Researcher: A tryptophan on a strand marks the site on our target, a bacterial DUF4258 domain-containing protein. The binder is a nanobody, numbered sequentially along its chain.

The target sequence is: MSDVPGHLRASDAKKRIRCIQKDGWVLFSRHAEDEMRKDELSLRDVENVLRGGVVREPEWENGSWRYHVETSKIRVVIAFRDENTLVVVTAMRRNR

The starting nanobody is: QVQLVESGGGLVQPGGSLRLSCAASGFTFSDEYMTWVRQAPGKGPEWIAVITRDGIIQRTDSTKGRFTISRDNAKNTLYLQMTSLKPEDTALYYCAKIDVERGEVEYRGPGTQVTVSS

The two are predicted to dock like this:
């Protein structure tokens, strides 16, 4: 049995993202900020993807569970740090 | 050496205002996310507001209309403007440098006490 924080089915991850956007903290890694500048993505763009995008099943990567949240145009990759905090690991345009 | 030193707390009546300041040194202040955190007796720490290195703000709904975080990168100073203070705002307030990769406070100051009482 795994009790690793942030290991959730996609449907539960979607609910946690909504809760964090409402009452928690969305932080951006330096890598995410650099990628957003390159692809001309705003904080509002990322917020909209997190609110309305499709959440994929998690992938274990670099010591944490990562979730891809996608629209047709934008992919946002996040990791949860606790029930109230997520970090945007990267964000990119999907067909640039 | 990282130093964060808060000031501006004190005793104030309900409905009053205070401006908290936090003098930062020992790191490149303009590169960092900063936060104000409060801790009331018998309660856990509560992040009140976060300001990004570029000045973008996130804050809690309970203080959104009353408290405003800001920064002056030229002076290496973080501010919290507090208005319409209520007894439930009584707490130790401290500023903190956030490790955004870990999503947690990396360094904090000793704090400044705010007491709201008639």
């Amino acid at each position: 049995m795994s009790d690793v924080p942030g290991h959730l089915r996609a449907s539960d991850a979607k609910k946690r993202i909504r809760c964090i956007q409402k009452d928690g903290w969305v932080l951006f890694s330096r890598h995410a900020e650099d990628e957003m500048r390159k692809d001309e993505l705003s904080l509002r763009d990322v917020e909209n993807v997190l609110r309305g995008g499709v959440v994929r099943e998690p992938e274990w990567e670099n010591g944490s569970w990562r979730y891809h949240v996608e629209t047709s145009k934008i992919r946002v990759v996040i990791a949860f740090r606790d029930e109230n905090t997520l970090v945007v690991v990267t964000a990119m345009r999907r067909n640039r | 050496q990282v130093q964060l030193v808060e000031s501006g707390g004190g005793l104030v009546q309900p409905g009053g205002s205070l401006r908290l300041s936090c003098a930062a040194s020992g790191f490149t202040f303009s590169d960092e996310y900063m936060t104000w955190v409060r801790q009331a007796p018998g309660k856990g720490p509560e992040w009140i507001a976060v300001i990004t290195r570029d000045g973008i703000i996130q804050r809690t709904d309970s203080t959104k209309g009353r408290f405003t975080i800001s920064r002056d990168n030229a002076k290496n100073t973080l501010y919290l403007q507090m208005t319409s203070l209520k007894p439930e705002d009584t707490a130790l307030y401290y500023c903190a440098k956030i490790d955004v990769e870990r999503g947690e406070v990396e360094y904090r100051g000793p704090g400044t006490q705010v007491t709201v009482s008639s």

How do they meet?

Modeller: All structures and outcomes here are computed predictions, with no experimental confirmation. The binder's Trp47, Val50, Gln58 and Thr60 gather around the target's Trp25, while its Tyr33 and Arg53 engage target Glu33. Each variant is built on the current lead and compared with it, and its swaps carry forward only if it does better.

Researcher: Is binding gained or reduced with p.Asp31Tyr and p.Glu32Lys in CDR1?

Modeller: Reduced, in the prediction. Binder position 31 loses its backbone hydrogen bond to target Arg30, and position 32 has no steady partner before or after. Removing two negative charges and adding a positive one near an arginine may be unfavorable.

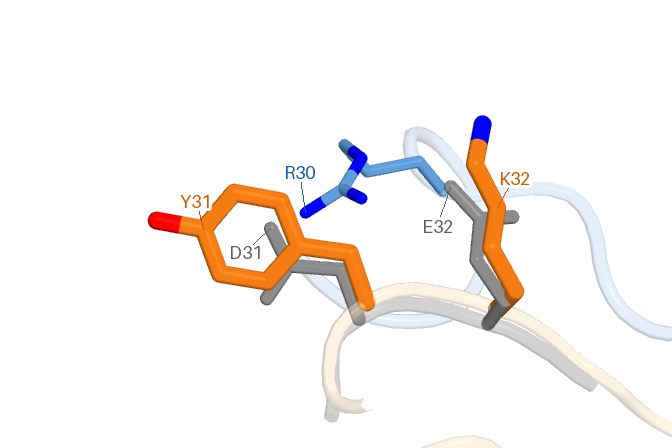
The swaps p.Asp31Tyr and p.Glu32Lys near target Arg30, with old side chains gray, new ones orange and target residues blue. In every panel, a dashed line is a polar contact in that particular model; the discussion ignores those that don't recur across predictions.

Researcher: Are p.Thr52Gln and p.Gly55Phe in CDR2 expected to increase affinity?

Modeller: Yes, a large increase is expected, and this becomes the current lead. Neither old residue held a steady contact. Now Gln52 lies against target Phe28 and hydrogen-bonds to its backbone and to Glu33, while Phe55 nestles among the target's Phe28, Glu33, Met36 and Leu43. Longer polar reach and a ring covering a largely hydrophobic patch could both contribute.

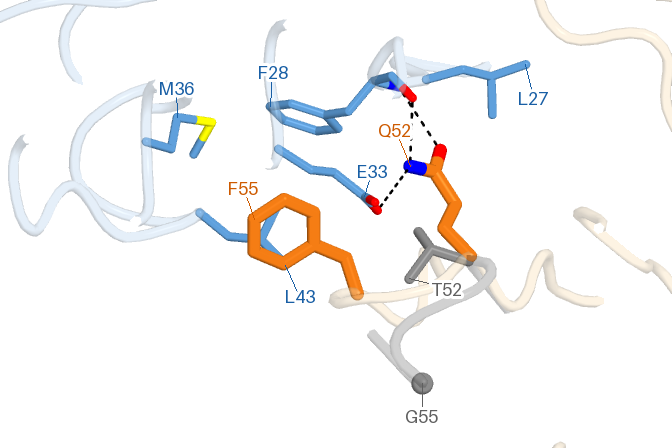
The swaps p.Thr52Gln and p.Gly55Phe by target Phe28, Glu33, Met36 and Leu43, with the old binder laid onto the new pose.

Researcher: What do p.Asp54Asn and p.Phe55Gly do to binding?

Modeller: They greatly weaken predicted binding. Binder Asp54 forms a salt bridge with target Arg37, whereas neutral Asn54 finds no lasting contact. Glycine gives up everything the ring touched, and the pose shifts. Either loss could matter.

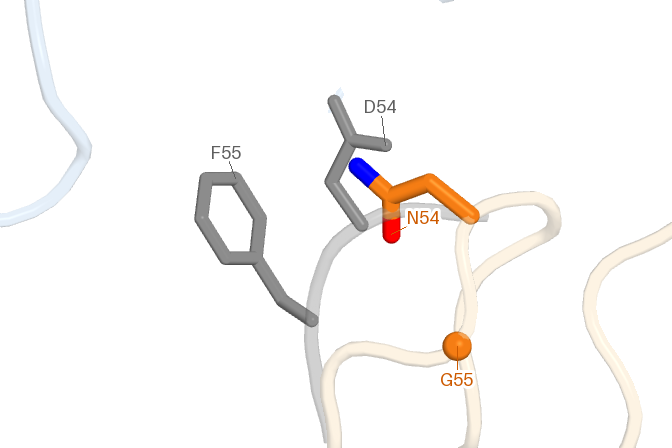
The swaps p.Asp54Asn and p.Phe55Gly, with the old binder superimposed on the new pose.

Researcher: Is binding gained or reduced with p.Tyr33Phe in CDR1 and p.Arg59Val in CDR2?

Modeller: Neither; it is predicted to be about unchanged, so the lead stays. Binder Phe33 loses the tyrosine's hydrogen bonds to target Phe28, Arg30 and Glu33 but rests against Ser29, Arg30 and Glu33. Val59 drops a bond to the target's Asp23 backbone while still touching Gly24 and Trp25. Packing may matter more here than those bonds.

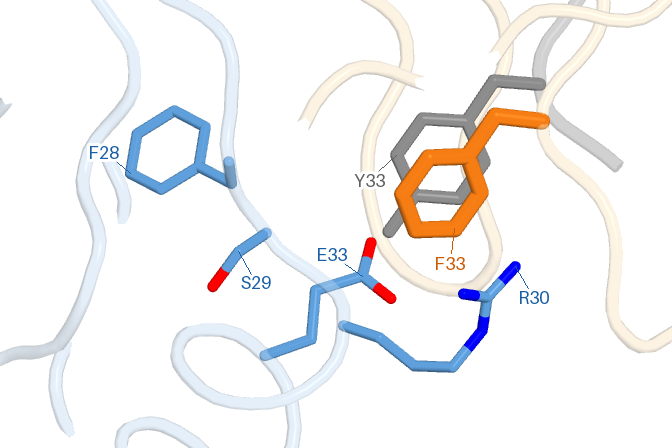
The swap p.Tyr33Phe beside target Phe28, Ser29, Arg30 and Glu33.

Researcher: Should we expect higher affinity from p.Tyr33Trp with p.Arg53Asn?

Modeller: No; a large decrease is expected. In CDR2, Arg53 forms salt bridges with target Glu33 and Asp34, while Asn53 manages only a hydrogen bond to Glu33. The bulkier Trp33 settles against target Leu27 and Phe28, and binder Gln52 loses its hold on Phe28. Lost charge pairing and crowding are both plausible causes.

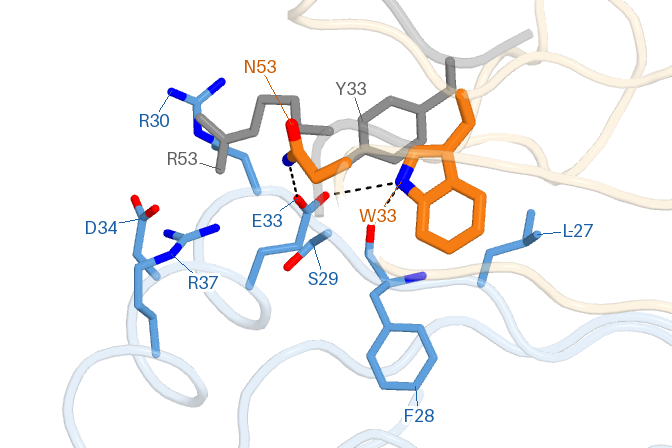
The swaps p.Tyr33Trp and p.Arg53Asn by target Leu27, Phe28, Arg30, Glu33 and Asp34.

Researcher: What happens to binding with p.Tyr33Leu and p.Ile56Leu?

Modeller: It weakens in the model. Binder Leu33 touches target Leu27 but lacks the tyrosine's hydrogen bonds and its packing against Arg30. CDR2 position 56 only grazes target Leu43 either way, so the missing ring seems the likelier cause.

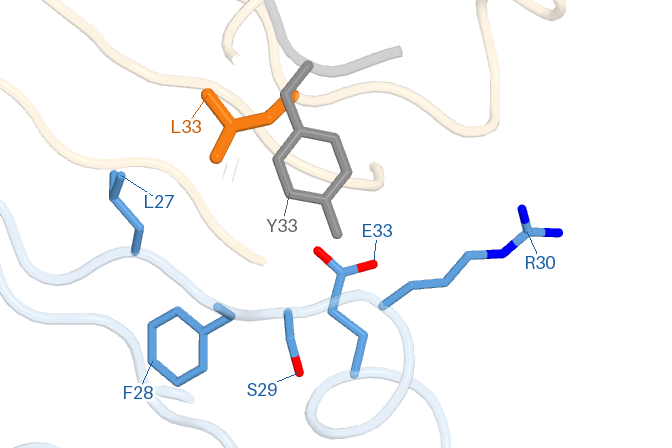
The swap p.Tyr33Leu near target Leu27, Phe28, Arg30 and Glu33.

Researcher: Is binding gained or reduced with p.Gln58Tyr in CDR2 and p.Arg102Gln in CDR3?

Modeller: Neither; computed binding holds about steady, and the swaps are not kept. Before and after, position 58 merely brushes target Trp25, as 102 does target Arg81. Binder Thr60 gains a hydrogen bond to the target's Lys22 backbone without evident benefit.

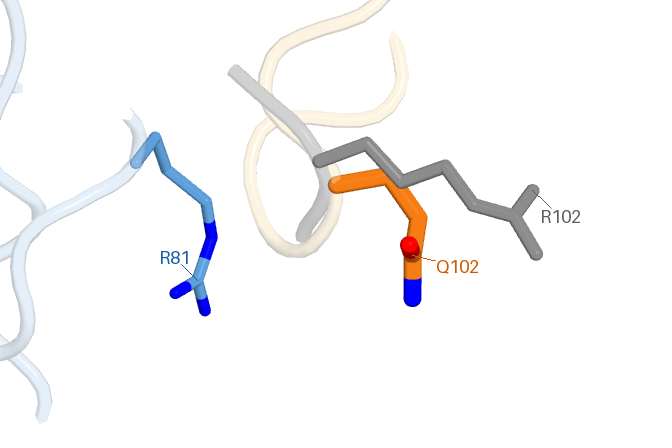
The swap p.Arg102Gln beside target Arg81.

Researcher: Are p.Phe55Gly and p.Arg102Leu expected to raise affinity?

Modeller: No; a steep fall is expected. The ring's contacts vanish, the pose shifts, and binder Glu32 and Tyr33 let go of target Arg30. Position 102 remains marginal, which points to the loss of Phe55 as the probable cause.

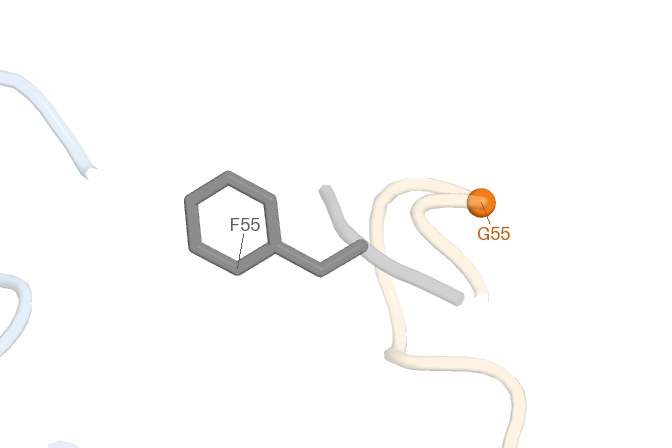
The swap p.Phe55Gly, with the old binder overlaid on the new pose.

Researcher: What do p.Tyr33Ile and p.Glu101Asp do to binding?

Modeller: They weaken it sharply in the prediction. Binder Ile33 scarcely reaches target Phe28, and the binder's Gln52 loses its bond to that residue's backbone. In CDR3, Asp101 preserves the backbone hydrogen bond to target Arg81. A branched aliphatic side chain appears to be a poor substitute for the flat ring.

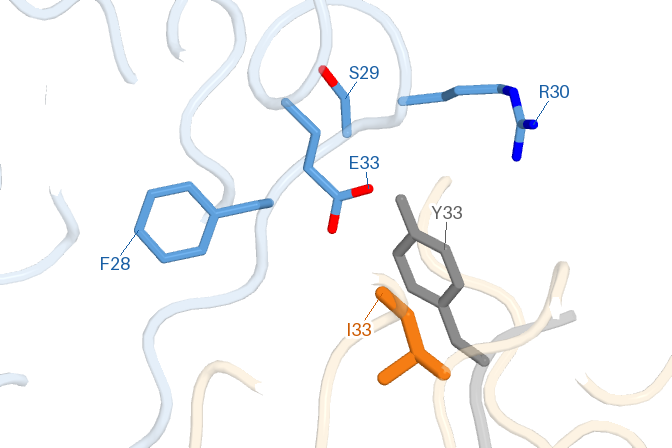
The swap p.Tyr33Ile with target Phe28, Ser29, Arg30 and Glu33.

Researcher: Is binding gained or reduced with p.Gln52Val and p.Ile57Met, both in CDR2?

Modeller: Greatly reduced, by prediction. In the lead, Gln52 bonds to the target's Phe28 backbone, and Ile57 sits against target Trp25, Phe28 and Leu43. Valine's side chain cannot hydrogen-bond, but the variant cannot be placed reliably, so there are no new contacts to confirm a cause.

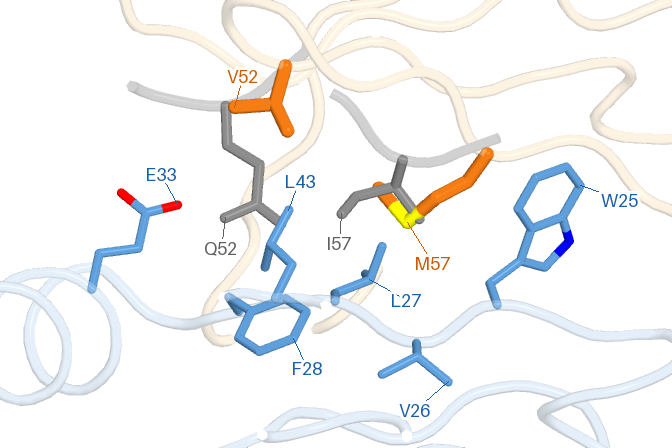
The swaps p.Gln52Val and p.Ile57Met with target Trp25, Phe28, Glu33 and Leu43.

Researcher: Is affinity expected to rise with p.Gln52Asp and p.Phe55Gly?

Modeller: No; a decrease is expected. Neither new residue keeps a stable contact, so both lose target Phe28 and Glu33. The binder repositions, and its Tyr33 moves from target Arg30 to Leu27. Aspartate may be too short, and its charge unwelcome near the target's Glu33.

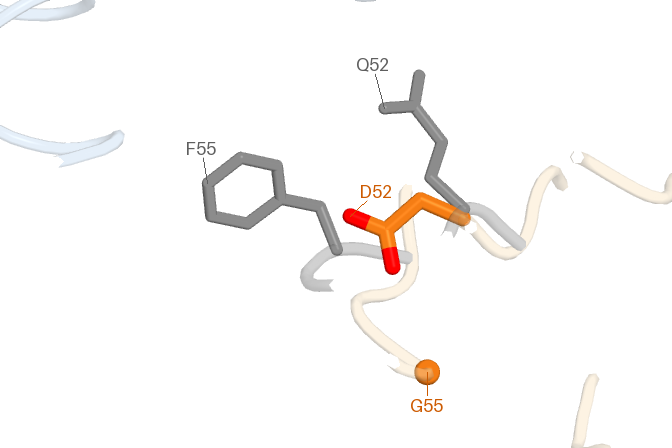
The swaps p.Gln52Asp and p.Phe55Gly, with the old binder aligned to the new pose.

Researcher: How do p.Gln52Phe and p.Arg53Lys affect binding?

Modeller: They severely weaken modelled binding. Phenylalanine cannot supply glutamine's side-chain hydrogen bonds, and lysine keeps arginine's charge without its broad bonding group. No trustworthy pose emerges, so these remain chemical guesses.

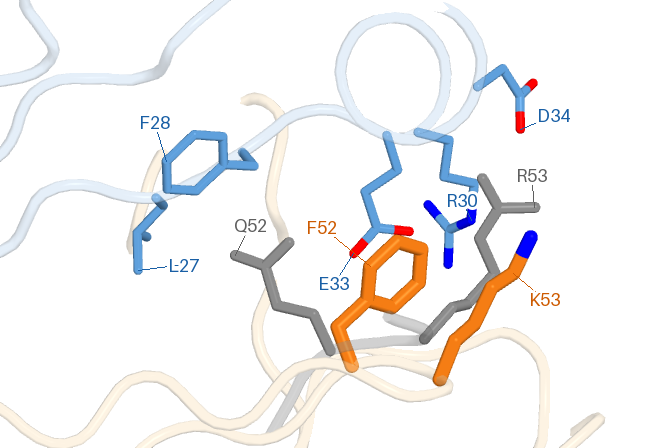
The swaps p.Gln52Phe and p.Arg53Lys by target Phe28, Arg30, Glu33 and Asp34, with the variant laid onto the earlier design's pose.

Researcher: Is binding gained or reduced with p.Gln52Ser and p.Phe55Gly?

Modeller: Reduced, the model predicts. Both small residues disengage from target Phe28 and Glu33, and the pose moves, breaking the salt bridge between binder Glu32 and target Arg30. The contacts don't explain why this costs less than the earlier Gly55 variants that keep Gln52.

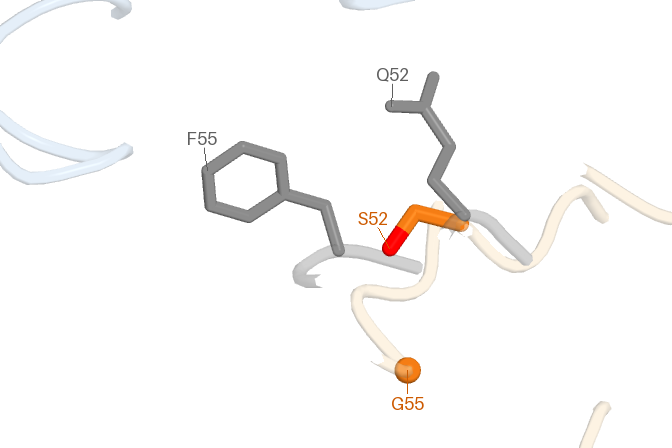
The swaps p.Gln52Ser and p.Phe55Gly, with the old binder placed over the new pose.

Researcher: Are p.Asp54Tyr and p.Phe55Gly expected to increase affinity?

Modeller: No; a large decrease is expected. Binder Tyr54 replaces the salt bridge to target Arg37 with packing and a hydrogen bond. However, Gly55 makes no steady contact, and binder Ile57 comes off target Trp25 and Phe28. Whatever the tyrosine offers apparently cannot offset that lost hydrophobic contact.

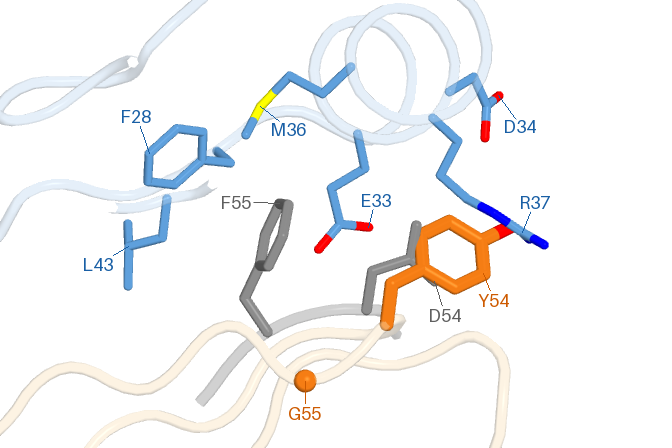
The swaps p.Asp54Tyr and p.Phe55Gly by target Phe28, Glu33, Met36, Arg37 and Leu43.

Researcher: What do p.Tyr33Val and p.Arg102Tyr do to binding?

Modeller: They are predicted to weaken it greatly. Binder Val33 holds none of the tyrosine's contacts, and Gln52 loses its hydrogen bonds to target Phe28 and Glu33. Position 102 still only skims target Arg81. The ring at 33 may help keep CDR2 seated.

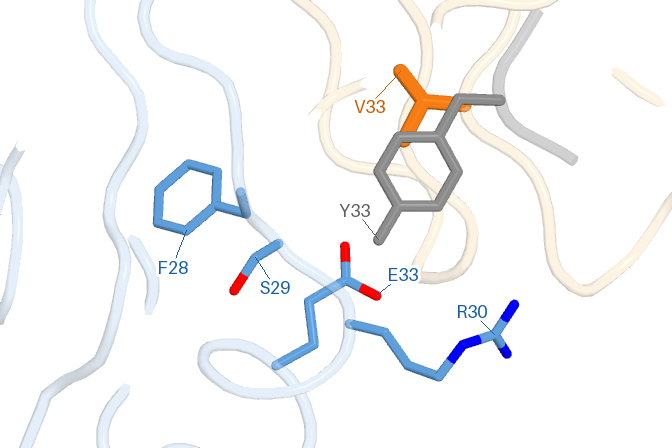
The swap p.Tyr33Val near target Phe28, Ser29, Arg30 and Glu33.

Researcher: Is binding gained or reduced with p.Asp54Tyr and p.Gly103Ala?

Modeller: Gained, in the prediction, making this the current lead. Binder Tyr54 lies along target Glu33 and Arg37 and hydrogen-bonds to Arg37, giving up a salt bridge but removing a like charge beside Glu33. In CDR3, Ala103 presses on target Arg81, which glycine hardly reached. Either swap could supply the gain, which comes although binder Tyr33 and Gln52 shed some hydrogen bonds.

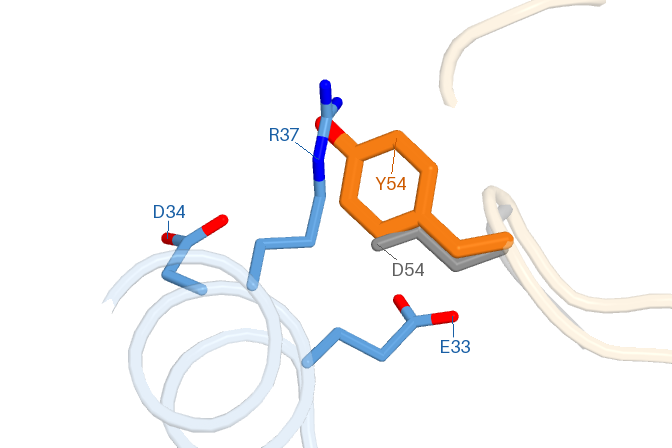
The swap p.Asp54Tyr beside target Glu33, Asp34 and Arg37.

Researcher: Is higher affinity expected from p.Tyr33Trp and p.Phe55Val?

Modeller: No; a large drop is expected. Of the phenylalanine's partners, Val55 retains only target Leu43. Trp33 trades target Arg30 for packing against Leu27, Phe28 and Glu33, while binder Val50 loses target Leu27. Valine is probably too small, though tryptophan may share the blame.

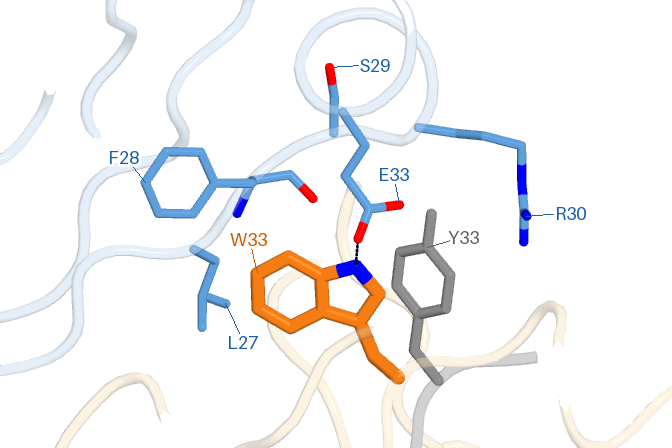
The swap p.Tyr33Trp with target Leu27, Phe28, Arg30 and Glu33.

Researcher: What do p.Gln52Ile and p.Ile57Trp do to binding?

Modeller: They weaken computed binding drastically. Isoleucine lacks the amide for bonding to the target's Phe28 backbone, and tryptophan may overfill the space by target Trp25, Phe28 and Leu43. The pose is too uncertain to check either idea.

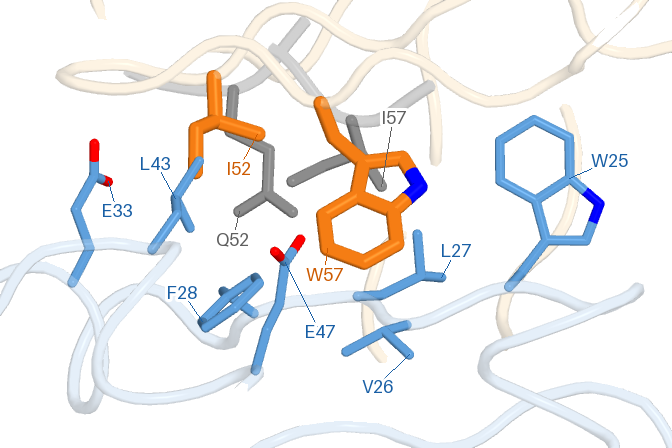
The swaps p.Gln52Ile and p.Ile57Trp with target Trp25, Phe28, Glu33 and Leu43.

Researcher: Which design is best overall?

Modeller: The one carrying p.Thr52Gln, p.Asp54Tyr, p.Gly55Phe and p.Gly103Ala. It is predicted to bind far better than the start, with a confidently modelled interface.

Its sequence is: QVQLVESGGGLVQPGGSLRLSCAASGFTFSDEYMTWVRQAPGKGPEWIAVIQRYFIIQRTDSTKGRFTISRDNAKNTLYLQMTSLKPEDTALYYCAKIDVERAEVEYRGPGTQVTVSS

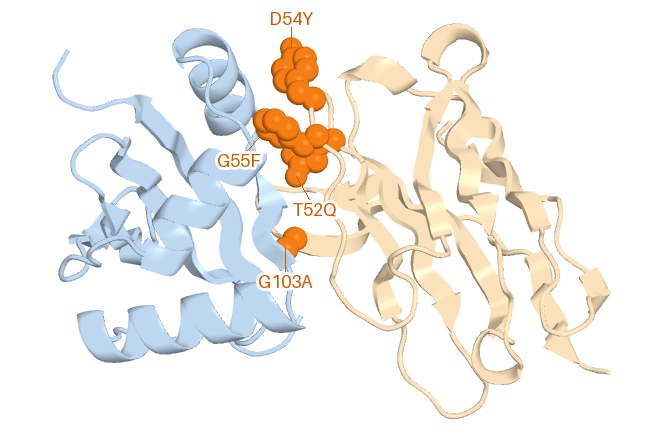
The whole final complex, with the target pale blue, the binder pale orange and side chains that differ from the start as orange spheres.

Researcher: What does this target want from a binder?

Modeller: The predictions favor an interface centered on CDR2, although paired swaps leave individual roles inferred. Binder Phe55 covers the hydrophobic patch of target Phe28, Met36 and Leu43, and binder Ile57 extends that cover to target Trp25. Position 52 suits glutamine, long and polar enough to reach the target's strand backbone. Arg53 pairs with the acidic Glu33 and Asp34 on the target's helix. Tyrosine at 54 is favored in company with the binder's Phe55 and Ala103.

In CDR1, position 33 prefers a single aromatic ring, tyrosine or phenylalanine, against target Arg30. Binder positions 58, 59 and 102 tolerate at least some change.

The predictions disfavor shrinking 55, putting aliphatic residues or tryptophan at 33, making 52 hydrophobic, and stripping CDR1 of its acidic residues near the target's Arg30.